The target is a bacterial N-acetyltransferase: MSEHVLKHNQKENKYEFHIDGHIAYITYDNQDGVLHLTHTIVPDALAGKGLAKKLTIAVMNEIELQGLKVQPQCSYIVAFMEKNPEYQHLQG

The starting binder is a nanobody, numbered sequentially along its chain: QLQLVESGGGLVQAGGSLRLSCTASGSVRGMGWFRQGPGKEREFVAYINIEYGILYYADSVKGRFTISRDNAKNTLYLQMNSLKSEDTAVYYCAALRAPGGRDLVWGKGTRVTVSS

This is the structural model for those sequences.
Amino acid sequence: MSEHVLKHNQKENKYEFHIDGHIAYITYDNQDGVLHLTHTIVPDALAGKGLAKKLTIAVMNEIELQGLKVQPQCSYIVAFMEKNPEYQHLQG
Amino acid sequence: QLQLVESGGGLVQAGGSLRLSCTASGSVRGMGWFRQGPGKEREFVAYINIEYGILYYADSVKGRFTISRDNAKNTLYLQMNSLKSEDTAVYYCAALRAPGGRDLVWGKGTRVTVSS
Repeated sequence: MSEHVLKHNQKENKYEFHIDGHIAYITYDNQDGVLHLTHTIVPDALAGKGLAKKLTIAVMNEIELQGLKVQPQCSYIVAFMEKNPEYQHLQG
Repeated sequence: QLQLVESGGGLVQAGGSLRLSCTASGSVRGMGWFRQGPGKEREFVAYINIEYGILYYADSVKGRFTISRDNAKNTLYLQMNSLKSEDTAVYYCAALRAPGGRDLVWGKGTRVTVSS
């Protein structure tokens, strides 16, 4: 299984995976330490690889490591939080 | 009970290198390093989500530090290159138990001092 480094594009408020010249990403707005996760984008070239799930997990882990909180706004991430109760403690 | 034993800390000149090790006594689903410098709060350094193969680095260490793991020895490494005085800290290994552990278990730490 290939390893992926989560990249934080702070200038554009994105968390990114760069894979084979393509970028899958989650956008956010930071409101006083609560990251409002607004969009989840996986390019068609990377489709079918489970990347939306891996990217969401990566971002949740990053938020936890940084001592931040999350407010899901993207429909994918709202559904993810409902299905994965282990991350619900991060909601701010 | 999961136990984490760090080693590899010491005194090094700026620009030098050190390699930290952390051996876990049981199964883990994530492992990483945090550090606490003099007069500072503990801060994230690097982490591996083992379950999904995701690596994380703090901005302050990107390009200089490399995290890696030897699965056979259940041992996490932190290769620290191009060390700066700002890297002076007690470095703590941290891990999540497998399966399903949600709280970090902490090692006792290993001291790294970078002299100019």

Every structure and binding outcome here is computed rather than measured.

## Trial 1: Positions 47 and 102

Q: Should I expect the binder replacements Y47H and R102N to boost binding?

A: No, expect about the same binding. H47 keeps the tyrosine's contact with target L65 and adds N61, while N102 trades the arginine's contacts with target P85 and E86 for H89. The pose shifts, giving binder R29 a salt bridge to target E64 but costing other hydrogen bonds, so gains and losses may cancel. The start remains the parent sequence, the best design so far and the base for the next trial.

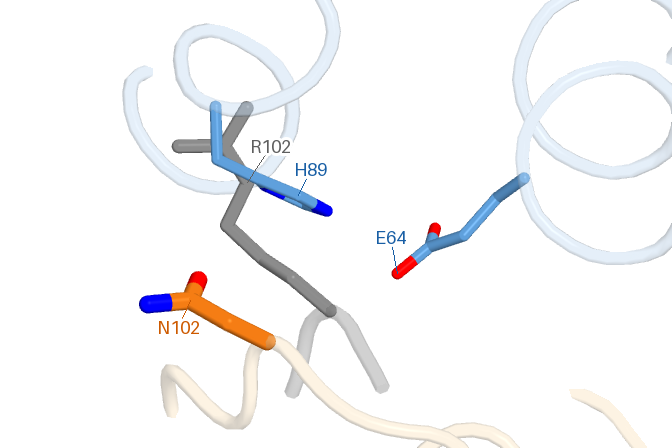
R102N near target E64 and H89, with the old binder laid onto the new pose (old side chain gray, new orange, target blue). Each close-up shows one of several predicted models, with close polar atoms joined by dashes; the discussion ignores those that don't recur across predictions.

## Trial 2: Positions 52 and 54

Q: Any binding penalty from Y52W and I54N?

A: Yes, a predicted penalty. In the parent sequence, Y52 rests against target I57, and I54 against target F17 and A58. The variant cannot be placed reliably, but polar asparagine seems a poor match for that greasy patch.

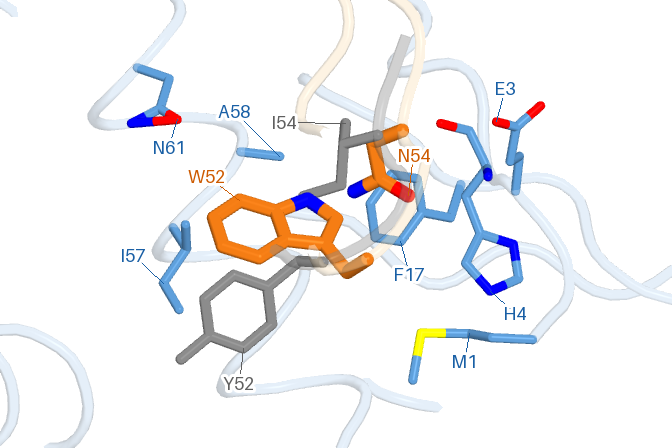
Y52W and I54N laid onto the parent's pose, near target F17, I57 and A58.

## Trial 3: Positions 54 and 55

Q: I54L with L55M: good idea or bad idea for binding?

A: Bad idea; predicted binding drops sharply. Binder L55 lies against target E3 and V5 and forms backbone hydrogen bonds with H4 and L6. Both replacements stay hydrophobic, which suggests that shape matters along this stretch, though there is no dependable pose to check.

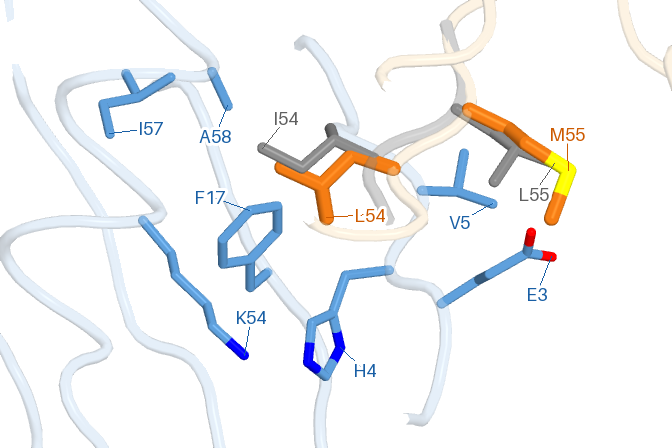
I54L and L55M laid onto the parent's pose, near target E3, V5, F17 and A58.

## Trial 4: Positions 47 and 52

Q: What would you expect if Y47D and Y52G were applied to the binder?

A: Expect much weaker binding. The two tyrosines cover target L65 and I57. A charged aspartate and a glycine with no side chain probably cannot do that job, although the variant's placement is uncertain.

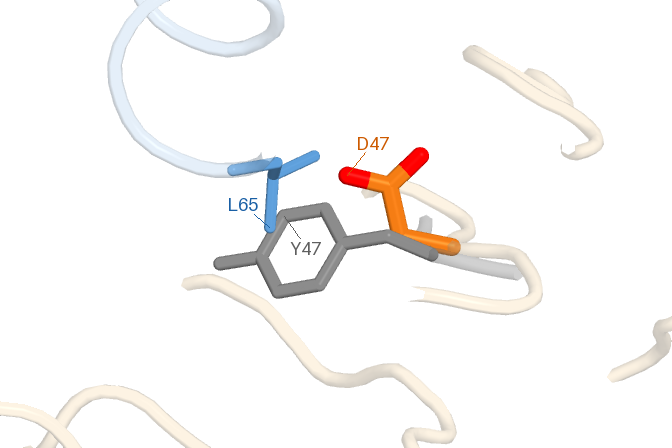
Y47D laid onto the parent's pose, beside target L65.

## Trial 5: Positions 53 and 54

Q: Should I expect G53Y and I54N to boost binding?

A: No, expect a steep decline. Binder G53 makes a backbone hydrogen bond with target H4, and a bulky tyrosine might disturb it, while I54N again removes a hydrophobic side chain. Without a trustworthy pose, both explanations are tentative.

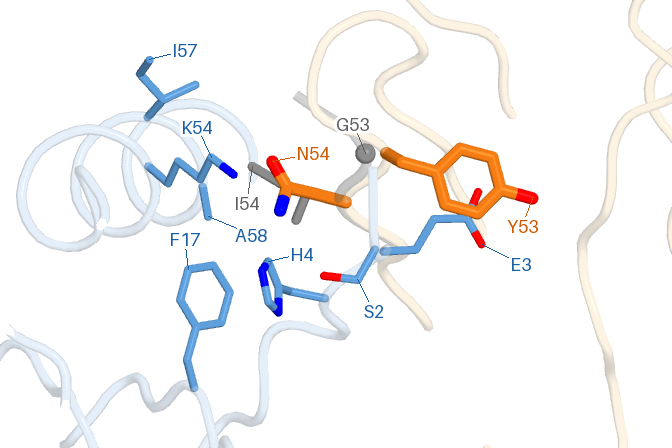
G53Y and I54N laid onto the parent's pose, near target H4, F17 and A58.

## Trial 6: Position 52

Q: Any binding penalty from Y52F alone?

A: Yes, a penalty is predicted. The ring that meets target I57 loses only its hydroxyl, yet the binder no longer settles into a reliable pose. Y52 shows no hydrogen bond to the target, so the contacts leave this unexplained.

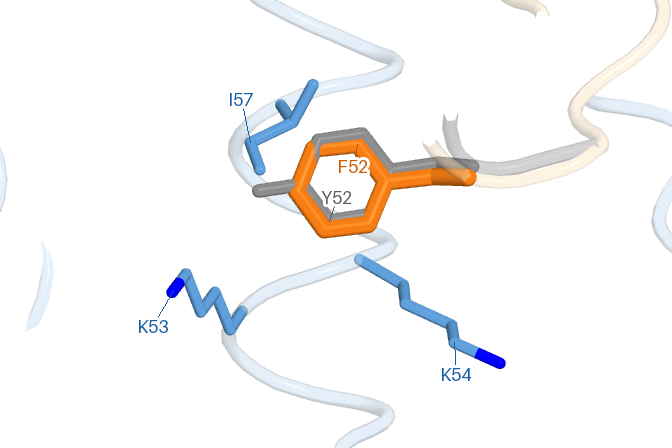
Y52F near target K53, K54 and I57.

## Trial 7: Positions 56 and 102

Q: Y56F with R102K: good idea or bad idea?

A: Good idea; predicted affinity rises a lot, and this becomes the parent sequence. F56 stays nestled among target L6, A58, N61, E62 and L65, without the tyrosine's hydrogen bonds to N61 and the A58 backbone. K102 lets go of target P85 and E86, and binder Y52 picks up target K54. Burying a hydroxyl means stripping away its water, which may cost more here than its hydrogen bonds repay. This trial alone cannot separate the two replacements.

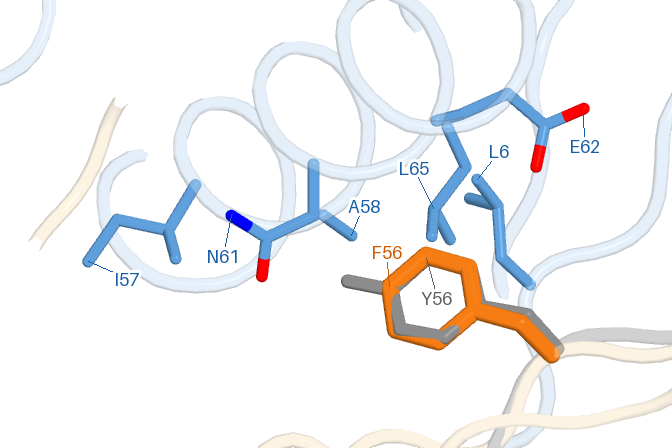
Y56F among target L6, A58, N61, E62 and L65.

## Trial 8: Positions 56 and 104

Q: What would you expect from F56Y and L104F?

A: Much weaker binding, most likely. Y56 recovers its hydrogen bonds to target A58 and N61, and F104 reaches target L65 where the leucine had no lasting contact. Binder Y52 loses target K54. Added contacts, it seems, need not make a better interface.

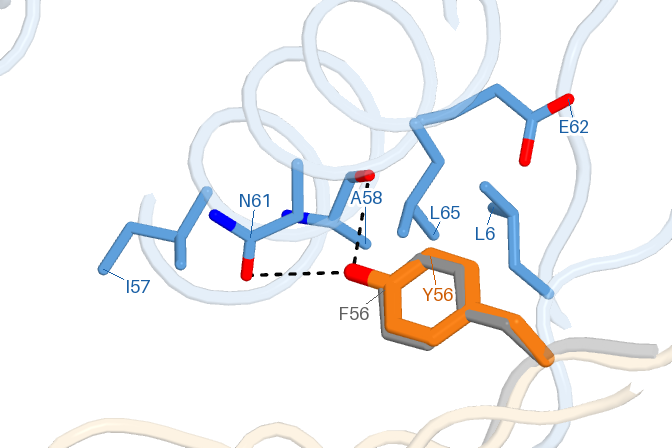
F56Y among target L6, A58, N61, E62 and L65.

## Trial 9: Positions 47 and 53

Q: Should I expect Y47I and G53K to boost binding?

A: No, expect a large decline. I47 touches target E62 as well as L65, and the new lysine keeps the backbone bond to target H4 while reaching M1. However, binder F44, L55 and F56 lose target L65, E3 and A58 respectively. The contacts gained apparently do not make up for that disturbed packing.

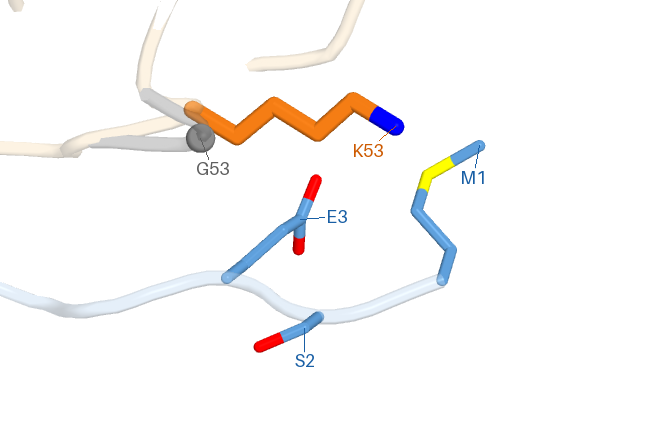
G53K near target M1, S2 and E3.

## Trial 10: Positions 28 and 56

Q: Any binding penalty from V28P and F56Y?

A: Yes, a heavy predicted penalty. Binder position 28 makes no consistent target contact with either residue. Y56 regains its hydrogen bonds but loses target L65, and binder Y52 loses target K54. Suspicion falls on the hydroxyl, though proline could also alter its own loop.

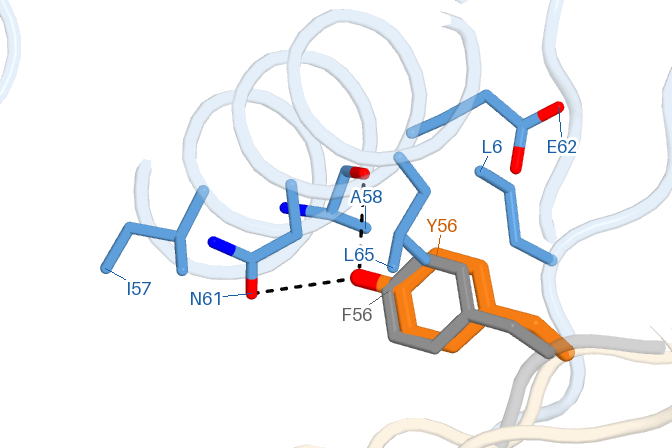
F56Y near target A58, N61 and L65.

## Trial 11: Positions 56 and 101

Q: F56Y with G101A: good idea or bad idea?

A: Bad idea; modelled binding falls steeply. A101 loses the glycine's faint contact with target E64. Y56 hydrogen-bonds to target A58 and N61 but no longer sits snugly against N61 and L65, again suggesting that phenylalanine fits better.

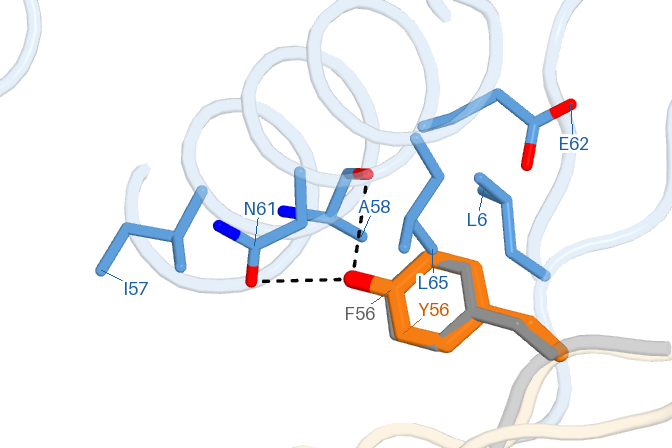
F56Y beside target L6, A58, N61 and L65.

## Trial 12: Position 99

Q: What would you expect if P99Q were applied?

A: Expect stronger binding, so P99Q joins the parent sequence. Proline leans on target E86, whereas glutamine only grazes it. Binder R29 now meets target E86 and Y87, and binder Y47 hydrogen-bonds to target N61, while binder F44, G53 and F56 lose target L65, H4 and A58 respectively. The benefit may be indirect, with the loop freer to adjust once the rigid proline is gone.

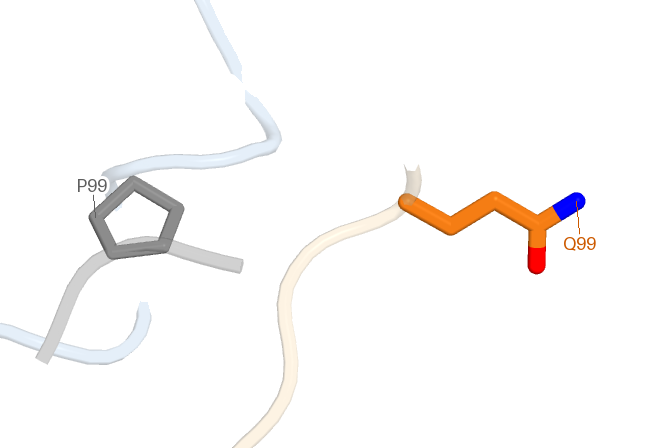
P99Q, with the old binder laid onto the new pose and no target residue close enough to draw.

## Trial 13: Position 56

Q: Should I expect F56Y by itself to boost binding?

A: No, expect a large decline. In the parent sequence, F56 contacts target L6, H8 and E62. Y56 swaps H8 for A58 and bonds to its backbone, the pose shifts, and binder R29 loses target E64, E86 and Y87. Here the hydroxyl is the only chemical change, which supports Y56F as a source of the gain in trial 7.

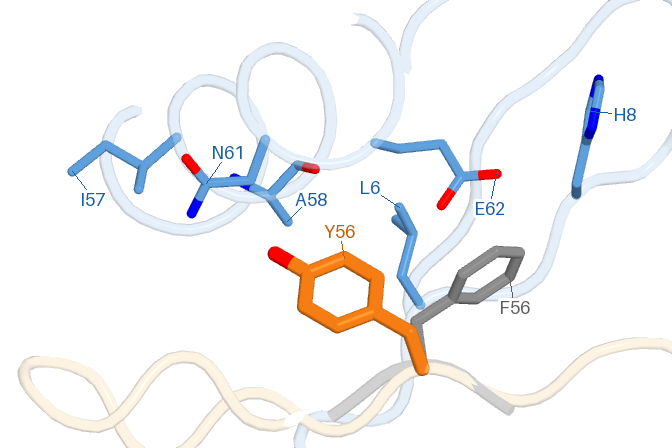
F56Y among target L6, H8, A58 and E62.

## Trial 14: Positions 96 and 104

Q: Any binding penalty from L96Q and L104F?

A: None; it's a predicted bonus, and both enter the parent sequence. L96 lies against target N61, E64 and L65, whereas Q96 just brushes E64. F104 keeps the leucine's contact with target L65, using a broader hydrophobic face. Binder F44, G53 and F56 recover the contacts lost in trial 12, while binder R29 releases target E64, E86 and Y87. The restored contacts may explain the gain, but neither replacement can claim it alone.

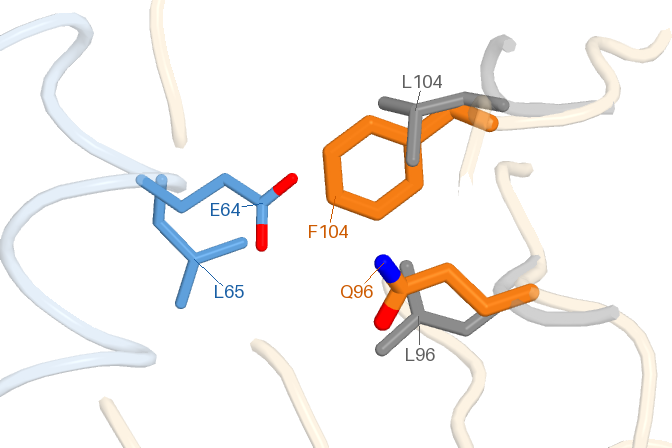
L96Q and L104F near target E64 and L65, with the old binder laid onto the new pose.

## Trial 15: Positions 56 and 96

Q: F56Y with Q96R: good idea or bad idea?

A: Bad idea; computed binding drops a long way. R96 forms a salt bridge with target E64, Y56 hydrogen-bonds to target A58 and N61, and binder D59 gains a hydrogen bond to target Q10. These polar additions apparently cannot offset the cost of tyrosine at position 56.

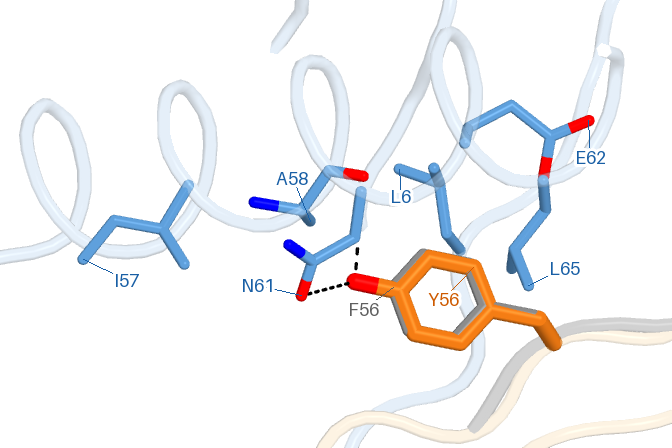
F56Y surrounded by target L6, A58, N61, E62 and L65.

## Trial 16: Positions 49 and 96

Q: What would you expect from N49D and Q96R?

A: Expect weaker binding, so the parent sequence stands. D49 keeps the asparagine's hydrogen bond to target N61, and R96 again pairs with target E64. The contacts show no obvious loss, though partly burying new charges may be costly.

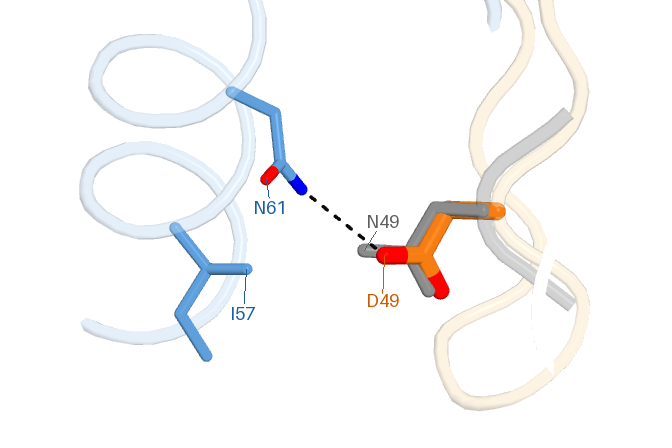
N49D near target I57 and N61.

## What the target wants

The best design comes from trial 14 and carries Y56F, L96Q, P99Q, R102K and L104F. Its interface is confidently modelled, and its predicted binding is far better than the start's.

Its sequence is: QLQLVESGGGLVQAGGSLRLSCTASGSVRGMGWFRQGPGKEREFVAYINIEYGILFYADSVKGRFTISRDNAKNTLYLQMNSLKSEDTAVYYCAAQRAQGGKDFVWGKGTRVTVSS

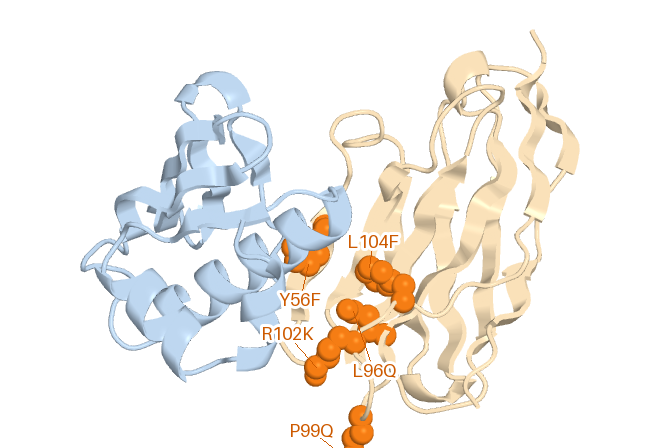
The final complex, with the target pale blue, the binder pale orange and the side chains that differ from the start as orange spheres.

Above all, the predictions favor phenylalanine over tyrosine at binder position 56, between target L6 and the helix bearing A58, N61, E62 and L65. Every return to tyrosine fares much worse despite its extra hydrogen bonding.

Next to it, the favored design pairs the backbone of binder G53 and L55 with target H4 and L6. Binder I54 covers target F17 and A58, binder L55 and Y57 cover target V5, and binder Y52 meets target I57. The binder's aromatic F34, F44, Y47 and F104 gather around target L65, while its neutral N49 hydrogen-bonds to target N61 and its K102 touches target E86. Glutamine is preferred to proline at binder position 99, and Q96 with F104 is favored as a pair.

The predictions argue against adding a hydroxyl at binder position 56 or removing the one at 52. On the evidence of paired replacements, they also discourage reshaping binder positions 53 to 55 or placing charges at both 49 and 96.